Fitting a nanobody to a Clp protease adaptor

How can one protein surface cover exposed hydrophobic side chains while also satisfying the charges beside them? That is the problem posed by this largely helical site on the ATP-dependent Clp protease adaptor protein from Planctomycetota, where a phenylalanine, a valine and a tyrosine lie among an arginine and several acidic residues. All structures and outcomes here are computed, and no binding was measured.

The target sequence is: MPSIGVSVTPELETDTETRLAPLFHVVLVDDQEHTYEYVVEMVSKVFRKSSEVSFRHAVEVDGTGRTILQTCALEVAELKRDQVKSYGGDWRLGSVTSMHAELERAE

The starting nanobody is: QVQLVESGGGSVQAGGSLRLSCAASGVLSGLLMLGWFRQAPGKQREFVAAIIIHRNETYYADSVKGRFTITRDNAKNTMYLQMDSLKPEDTAVYYCNALIAVPGRPAIDYWGQGTQVTVSS

Numbering runs sequentially along each chain rather than by an antibody scheme, and every mutation is in the binder. Initially, its three variable loops (CDR1, CDR2 and CDR3) and several framework residues meet the target, mostly between target Glu52 and Thr64.

The first design pairs Tyr59→Trp in CDR2 with Asp109→Gln in CDR3, and predicted binding is essentially unchanged. Tryptophan keeps the tyrosine's packing against target Tyr36 and Phe55 and also reaches Glu37. Glutamine trades a salt bridge with target Arg56 for a hydrogen bond. The effects could be small or could cancel, and neither mutation is kept.

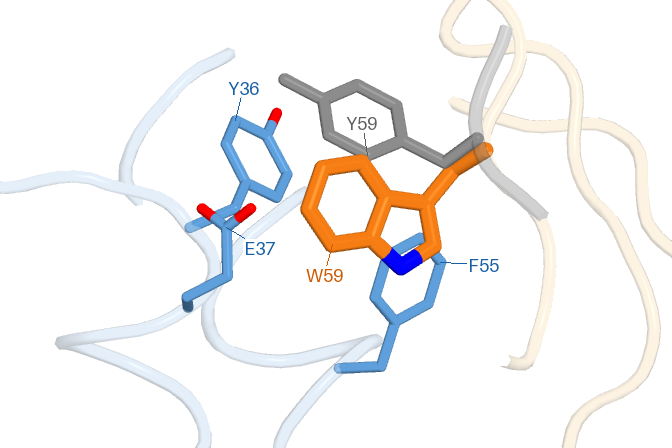
Tyr59→Trp beside target Tyr36, Glu37 and Phe55, with the old side chain gray, the new one orange and target residues blue. Only one of the repeated predictions is pictured each time, with dashes for its possible hydrogen bonds; the text goes by what most predictions agree on, which may be fewer bonds.

Leu32→Glu in CDR1 is predicted to strengthen binding. Leucine lies against target Glu60, Gly63 and Thr64, whereas glutamate meets Val59 and Gly63, close to the like charge of Asp62. Binder His54 loses its hydrogen bond to that aspartate, but the framework gains contacts with target Ser50, Ser51 and Arg56, which may outweigh the local costs. This becomes the best design so far.

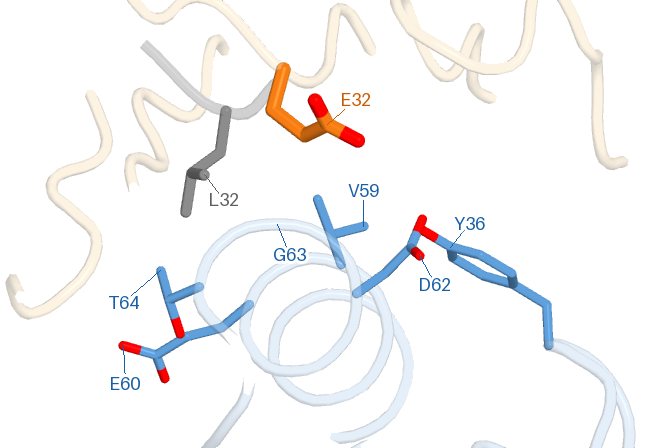
Leu32→Glu among target Val59, Glu60, Asp62, Gly63 and Thr64.

Combining Leu99→Gln and Pro103→Thr in CDR3 is computed to be strongly unfavorable. The nanobody docks differently: residue 99 leaves target Arg56 and Val59 for Thr35 and Tyr36, and residue 103 moves from grazing target Gly63 and Thr64 to touching Leu93. Losing a hydrophobic anchor is a plausible cause, though the mutations cannot be separated. Both are dropped.

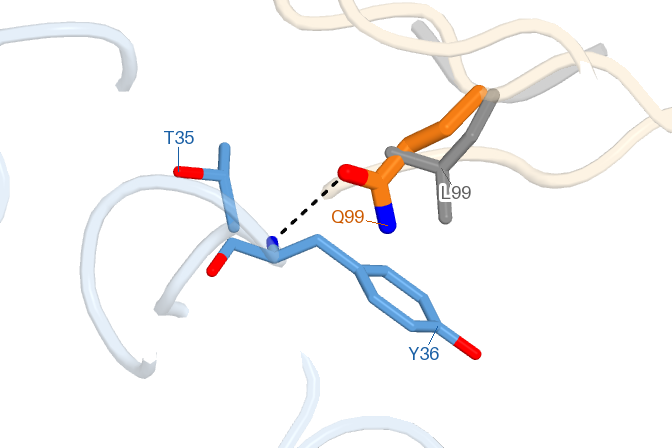
Leu99→Gln near target Thr35 and Tyr36, with the earlier binder superimposed on the new pose.

His54→Asn in CDR2 is predicted to weaken binding greatly and is discarded. Either side chain only brushes target Asp62, and binder Gln44 loses its contact with target Ser50. These small differences do not explain so large an effect.

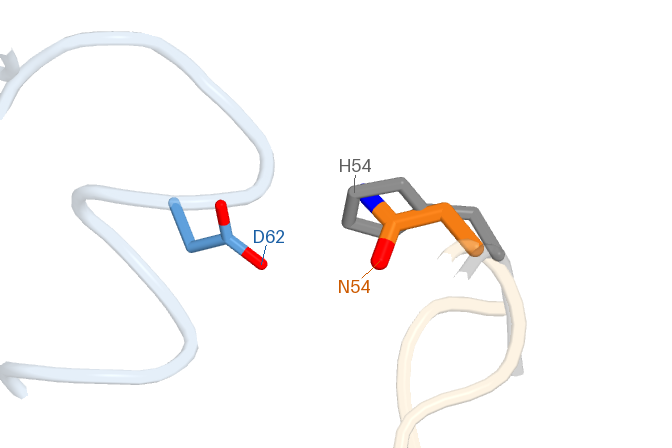
His54→Asn beside target Asp62.

With Tyr59→Glu, predicted binding weakens sharply. The tyrosine ring rests on target Tyr36, Glu37 and Phe55, while glutamate finds no lasting partner and the binder shifts. A carboxylate is probably a poor substitute for a ring on an aromatic patch with an acidic neighbor. Tyrosine stays.

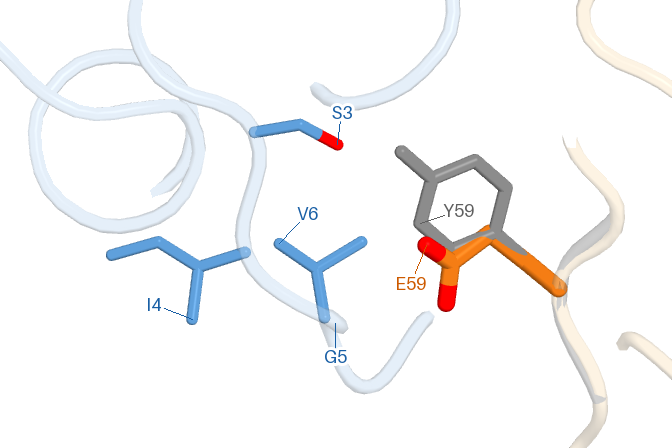
Tyr59→Glu with target Ser3, Ile4, Gly5 and Val6, the earlier binder superimposed on the new pose.

Ala101→Lys in CDR3 is computed to be unfavorable. Alanine sits against target Gly63, but lysine makes no stable contact, and binder Met33 loses target Val59. New polar contacts elsewhere apparently do not compensate. A close approach to glycine may suit a small side chain, and alanine is retained.

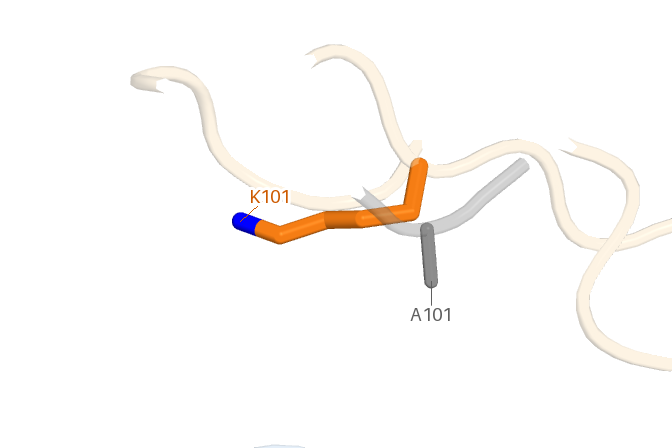
Ala101→Lys, with the earlier binder superimposed on the new pose and no target residue near enough to draw.

Together, Glu32→Gln and Tyr59→His are predicted to weaken binding. The glutamine only skims target Val59 and Gly63, where glutamate packs, and binder Ala101 also loses its hold on that glycine. Histidine preserves contact with target Tyr36 and Phe55 but not Glu37. This design alone cannot assign the loss, and it is set aside.

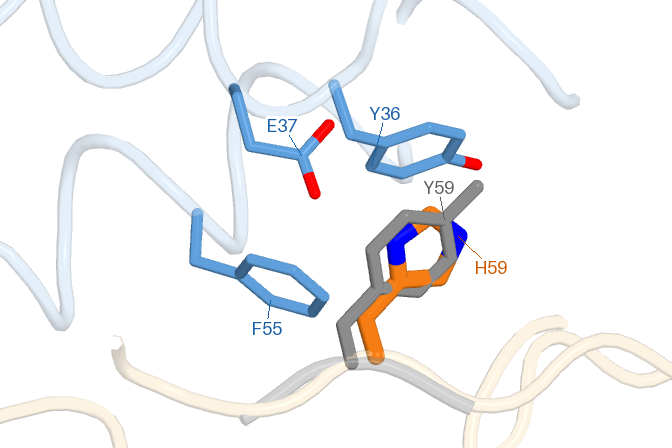
Tyr59→His beside target Tyr36, Glu37 and Phe55.

The CDR2 pair Ile52→Leu and His54→Tyr is computed to be highly unfavorable and is not kept. No reliable binding arrangement emerges, so there are no new contacts to interpret. Beforehand, Ile52 touches target Tyr36, Phe55 and Val59, and His54 lies at the edge of target Asp62. Either the altered branching or the larger ring could disturb the fit.

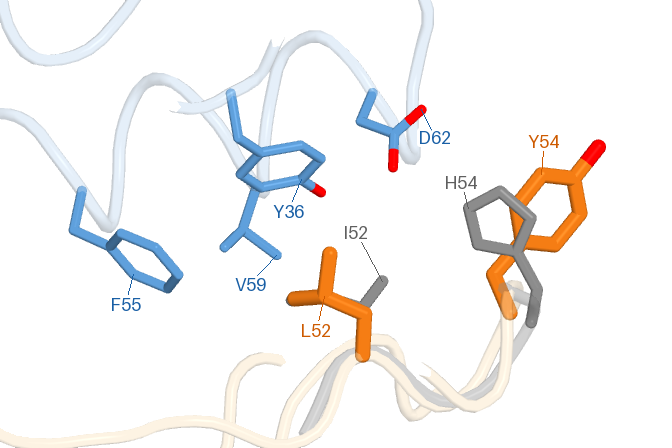
Ile52→Leu and His54→Tyr, overlaid on the earlier pose with target Tyr36, Phe55, Val59 and Asp62.

Glu32→Asp with Tyr59→Trp is predicted to weaken binding severely. The nanobody cannot be placed with confidence, and both mutations are dropped. Tryptophan appears tolerated in the first design, which casts suspicion on aspartate's shorter reach toward target Val59 and Gly63, but the differing backgrounds leave this uncertain.

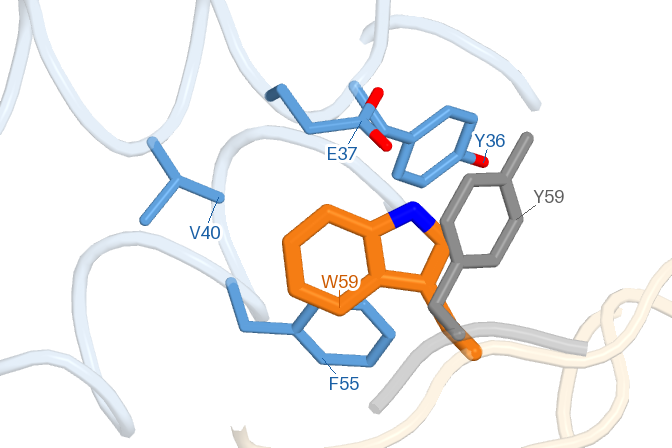
Tyr59→Trp with target Tyr36, Glu37, Val40 and Phe55.

Tyr59→His alone is computed to be favorable and joins Glu32 in the best design so far. The smaller ring still lies against target Tyr36 and Phe55 while giving up Glu37. Aromatic packing thus survives, although the contacts do not show why histidine is preferred. The result also points to glutamine at binder position 32 as the liability in the earlier pairing.

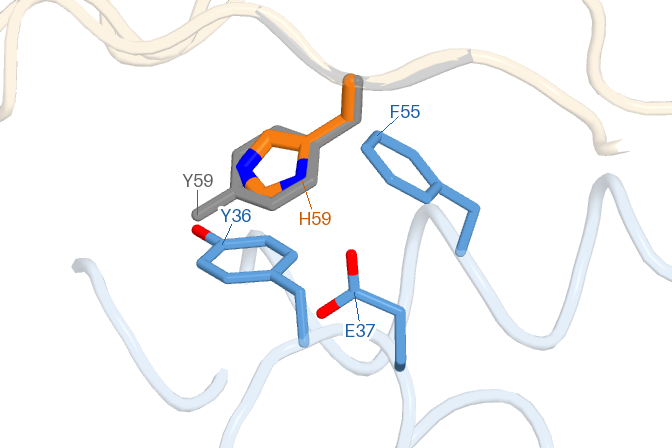
Tyr59→His next to target Tyr36, Glu37 and Phe55.

The reversion Glu32→Leu leaves predicted binding about the same. Leucine touches target Gly63 and Thr64, giving up Val59 but removing the like charge near Asp62. Glutamate's earlier advantage therefore seems to depend on the surrounding sequence. With no clear gain, Glu32 remains.

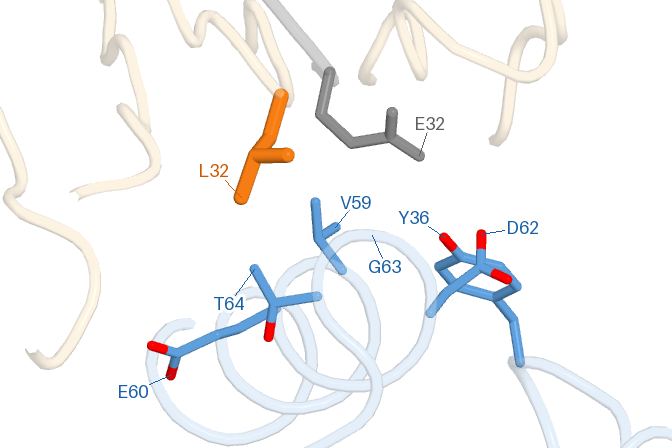
Glu32→Leu among target Val59, Glu60, Asp62, Gly63 and Thr64.

Leu99→Trp plus Asp109→Glu is computed to be very unfavorable, giving no dependable model of the complex. Both original residues meet target Arg56, leucine by packing and aspartate through a salt bridge. Enlarging both may crowd that arginine, and neither change is carried forward.

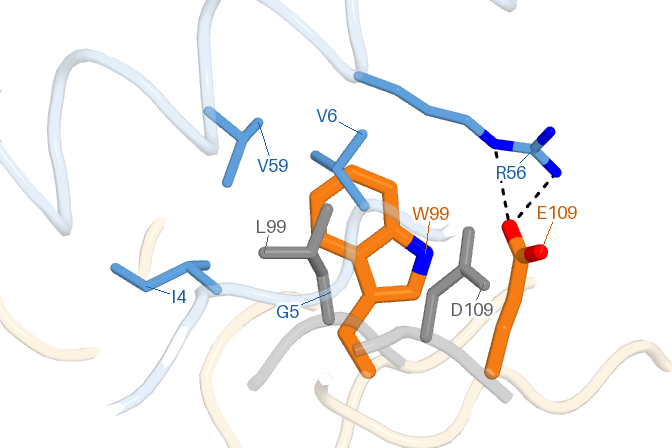
Leu99→Trp and Asp109→Glu with target Ile4, Gly5, Val6, Arg56 and Val59.

Arg55→Ser in CDR2 and Asn97→Tyr in CDR3 are jointly predicted to weaken binding greatly, leaving the docking unresolved. Serine cannot reproduce the arginine's salt bridge to target Asp62, and tyrosine adds bulk where asparagine just reaches target Arg56. Either could be responsible, and both are discarded.

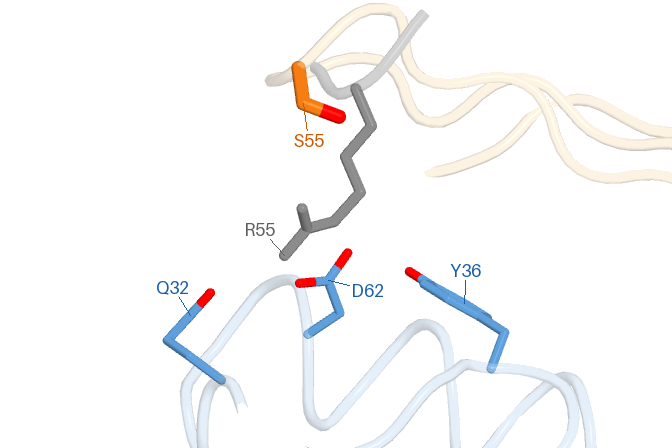
Arg55→Ser near target Gln32, Tyr36 and Asp62.

Introducing Leu99→Lys and Pro106→Lys into CDR3 is computed to be unfavorable. The binder reorients, with Lys99 leaving target Arg56 and Val59 to meet Tyr36 and form a salt bridge with Asp62. Residue 106 moves from the fringe of target Glu60 to target Gln32. A new salt bridge need not repay a rearranged interface, and the pair is not kept.

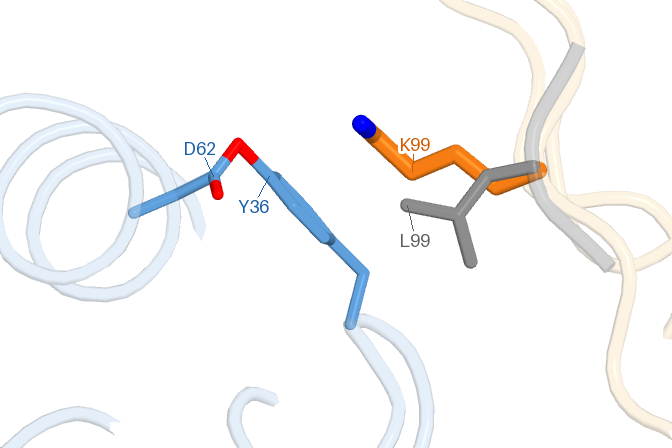
Leu99→Lys near target Tyr36 and Asp62, with the earlier binder superimposed on the new pose.

Ile52→Arg is predicted to weaken binding drastically, and no credible placement is found. Isoleucine nestles against target Tyr36 and Phe55, where a long, charged side chain probably lacks both room and water. Isoleucine stays.

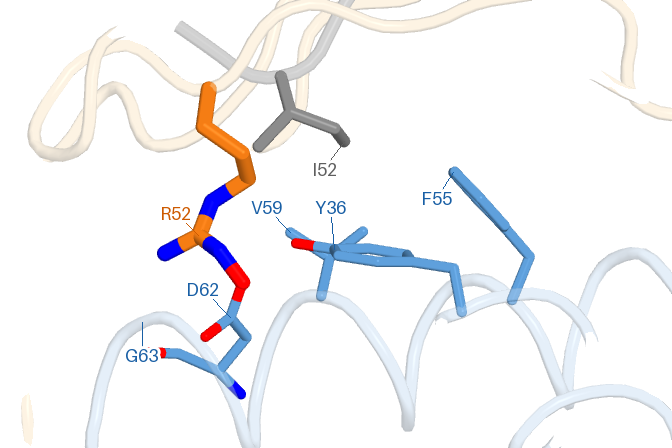
Ile52→Arg with target Tyr36, Phe55, Val59 and Asp62.

For Asp109→Leu, the computed effect is strongly unfavorable, with no trustworthy bound structure. Leucine can offer target Arg56 neither the aspartate's salt bridge nor a side-chain hydrogen bond, suggesting that this arginine needs a polar partner. The mutation is rejected.

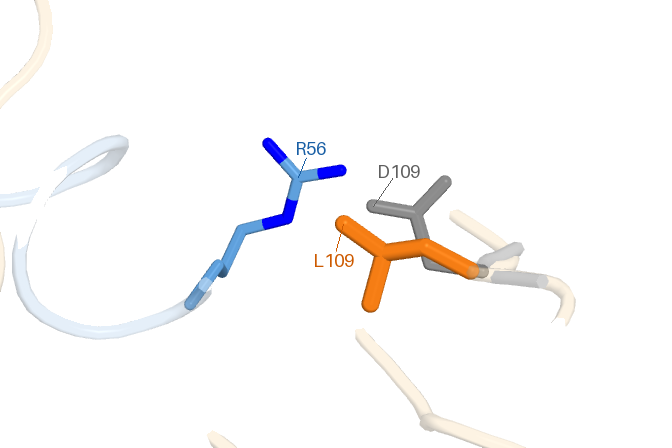
Asp109→Leu, overlaid on the earlier pose beside target Arg56.

Glu32→Leu combined with Asp109→Ser is predicted to strengthen binding, and both enter the best design so far. Serine replaces the salt bridge to target Arg56 with a hydrogen bond. Leucine rests on target Gly63 and removes the repulsion near Asp62, to which binder His54 again hydrogen-bonds. Because the reversion alone makes little difference, serine probably supplies the gain, at least alongside Leu32. Position 109 apparently needs polarity more than charge.

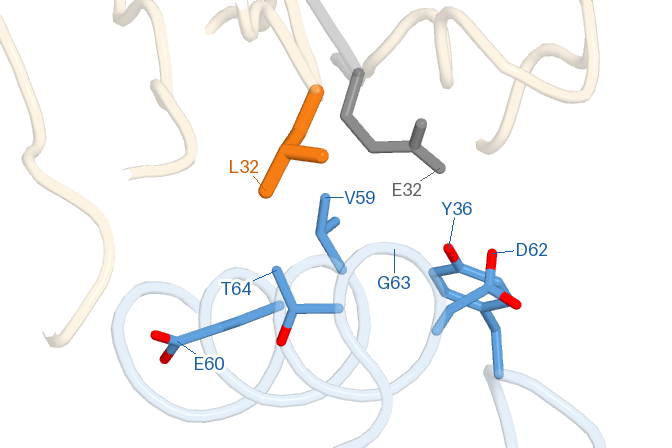
Glu32→Leu near target Val59, Glu60, Asp62, Gly63 and Thr64.

His54→Lys is computed to be roughly neutral, so histidine stays. Both residues lie against target Asp62 and Gly63, and lysine forms a salt bridge with the aspartate and a hydrogen bond to its backbone. The cost of desolvating and ordering a flexible lysine may offset that attraction.

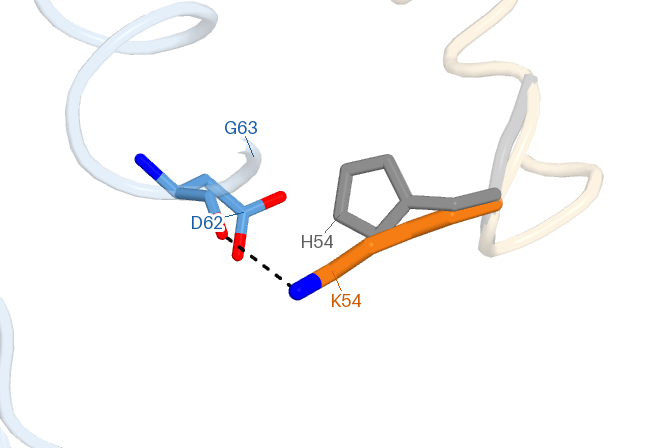
His54→Lys beside target Asp62 and Gly63.

Ile52→Trp is predicted to weaken binding markedly and is dropped. Tryptophan retains contact with target Tyr36, Phe55 and Val59 and extends to Asp62, but the framework loses contacts with target Ser50, Ser51 and Arg56. The bulky ring may pry that part of the interface apart.

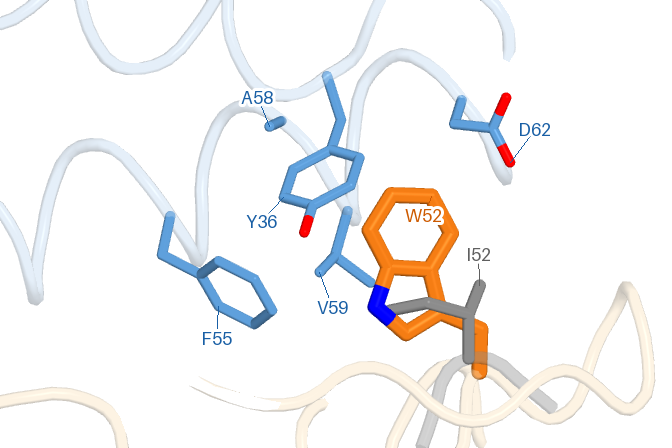
Ile52→Trp among target Tyr36, Phe55, Ala58, Val59 and Asp62.

The best design overall carries Tyr59→His and Asp109→Ser, with position 32 back at leucine. Its interface is confidently modelled, and it is computed to be far more favorable than the start.

Its sequence is: QVQLVESGGGSVQAGGSLRLSCAASGVLSGLLMLGWFRQAPGKQREFVAAIIIHRNETHYADSVKGRFTITRDNAKNTMYLQMDSLKPEDTAVYYCNALIAVPGRPAISYWGQGTQVTVSS

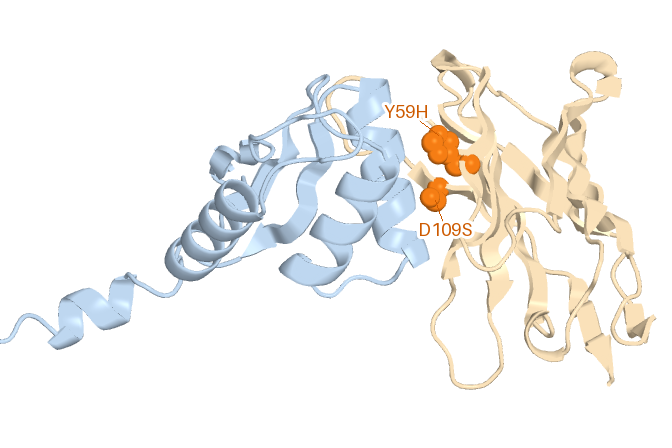
The whole final complex, with the target pale blue, the binder pale orange and side chains that differ from the start as orange spheres.

The predictions favor a binder that covers target Tyr36, Phe55 and Val59 with closely fitting, uncharged side chains. Binder Met33, Phe47, Ala50, Ile52 and Leu99 provide that cover, together with a ring at position 59, preferably histidine. Extra bulk or charge at 52 and glutamate at 59 are disfavored. So is every replacement tried for Leu99, although each comes with another mutation.

Around this patch, the predictions favor polar partners. Binder His54 and Arg55 meet target Asp62, binder Arg45 pairs with target Glu52, and the backbone of binder Ala107 bonds to target Glu60. Target Arg56 is best served by a small hydrogen-bonding residue at binder position 109, where leucine is poorly tolerated. The models also favor leucine or glutamate over glutamine at binder position 32, and argue against asparagine at 54, lysine at 101, and added contacts that come at the expense of the framework's grip.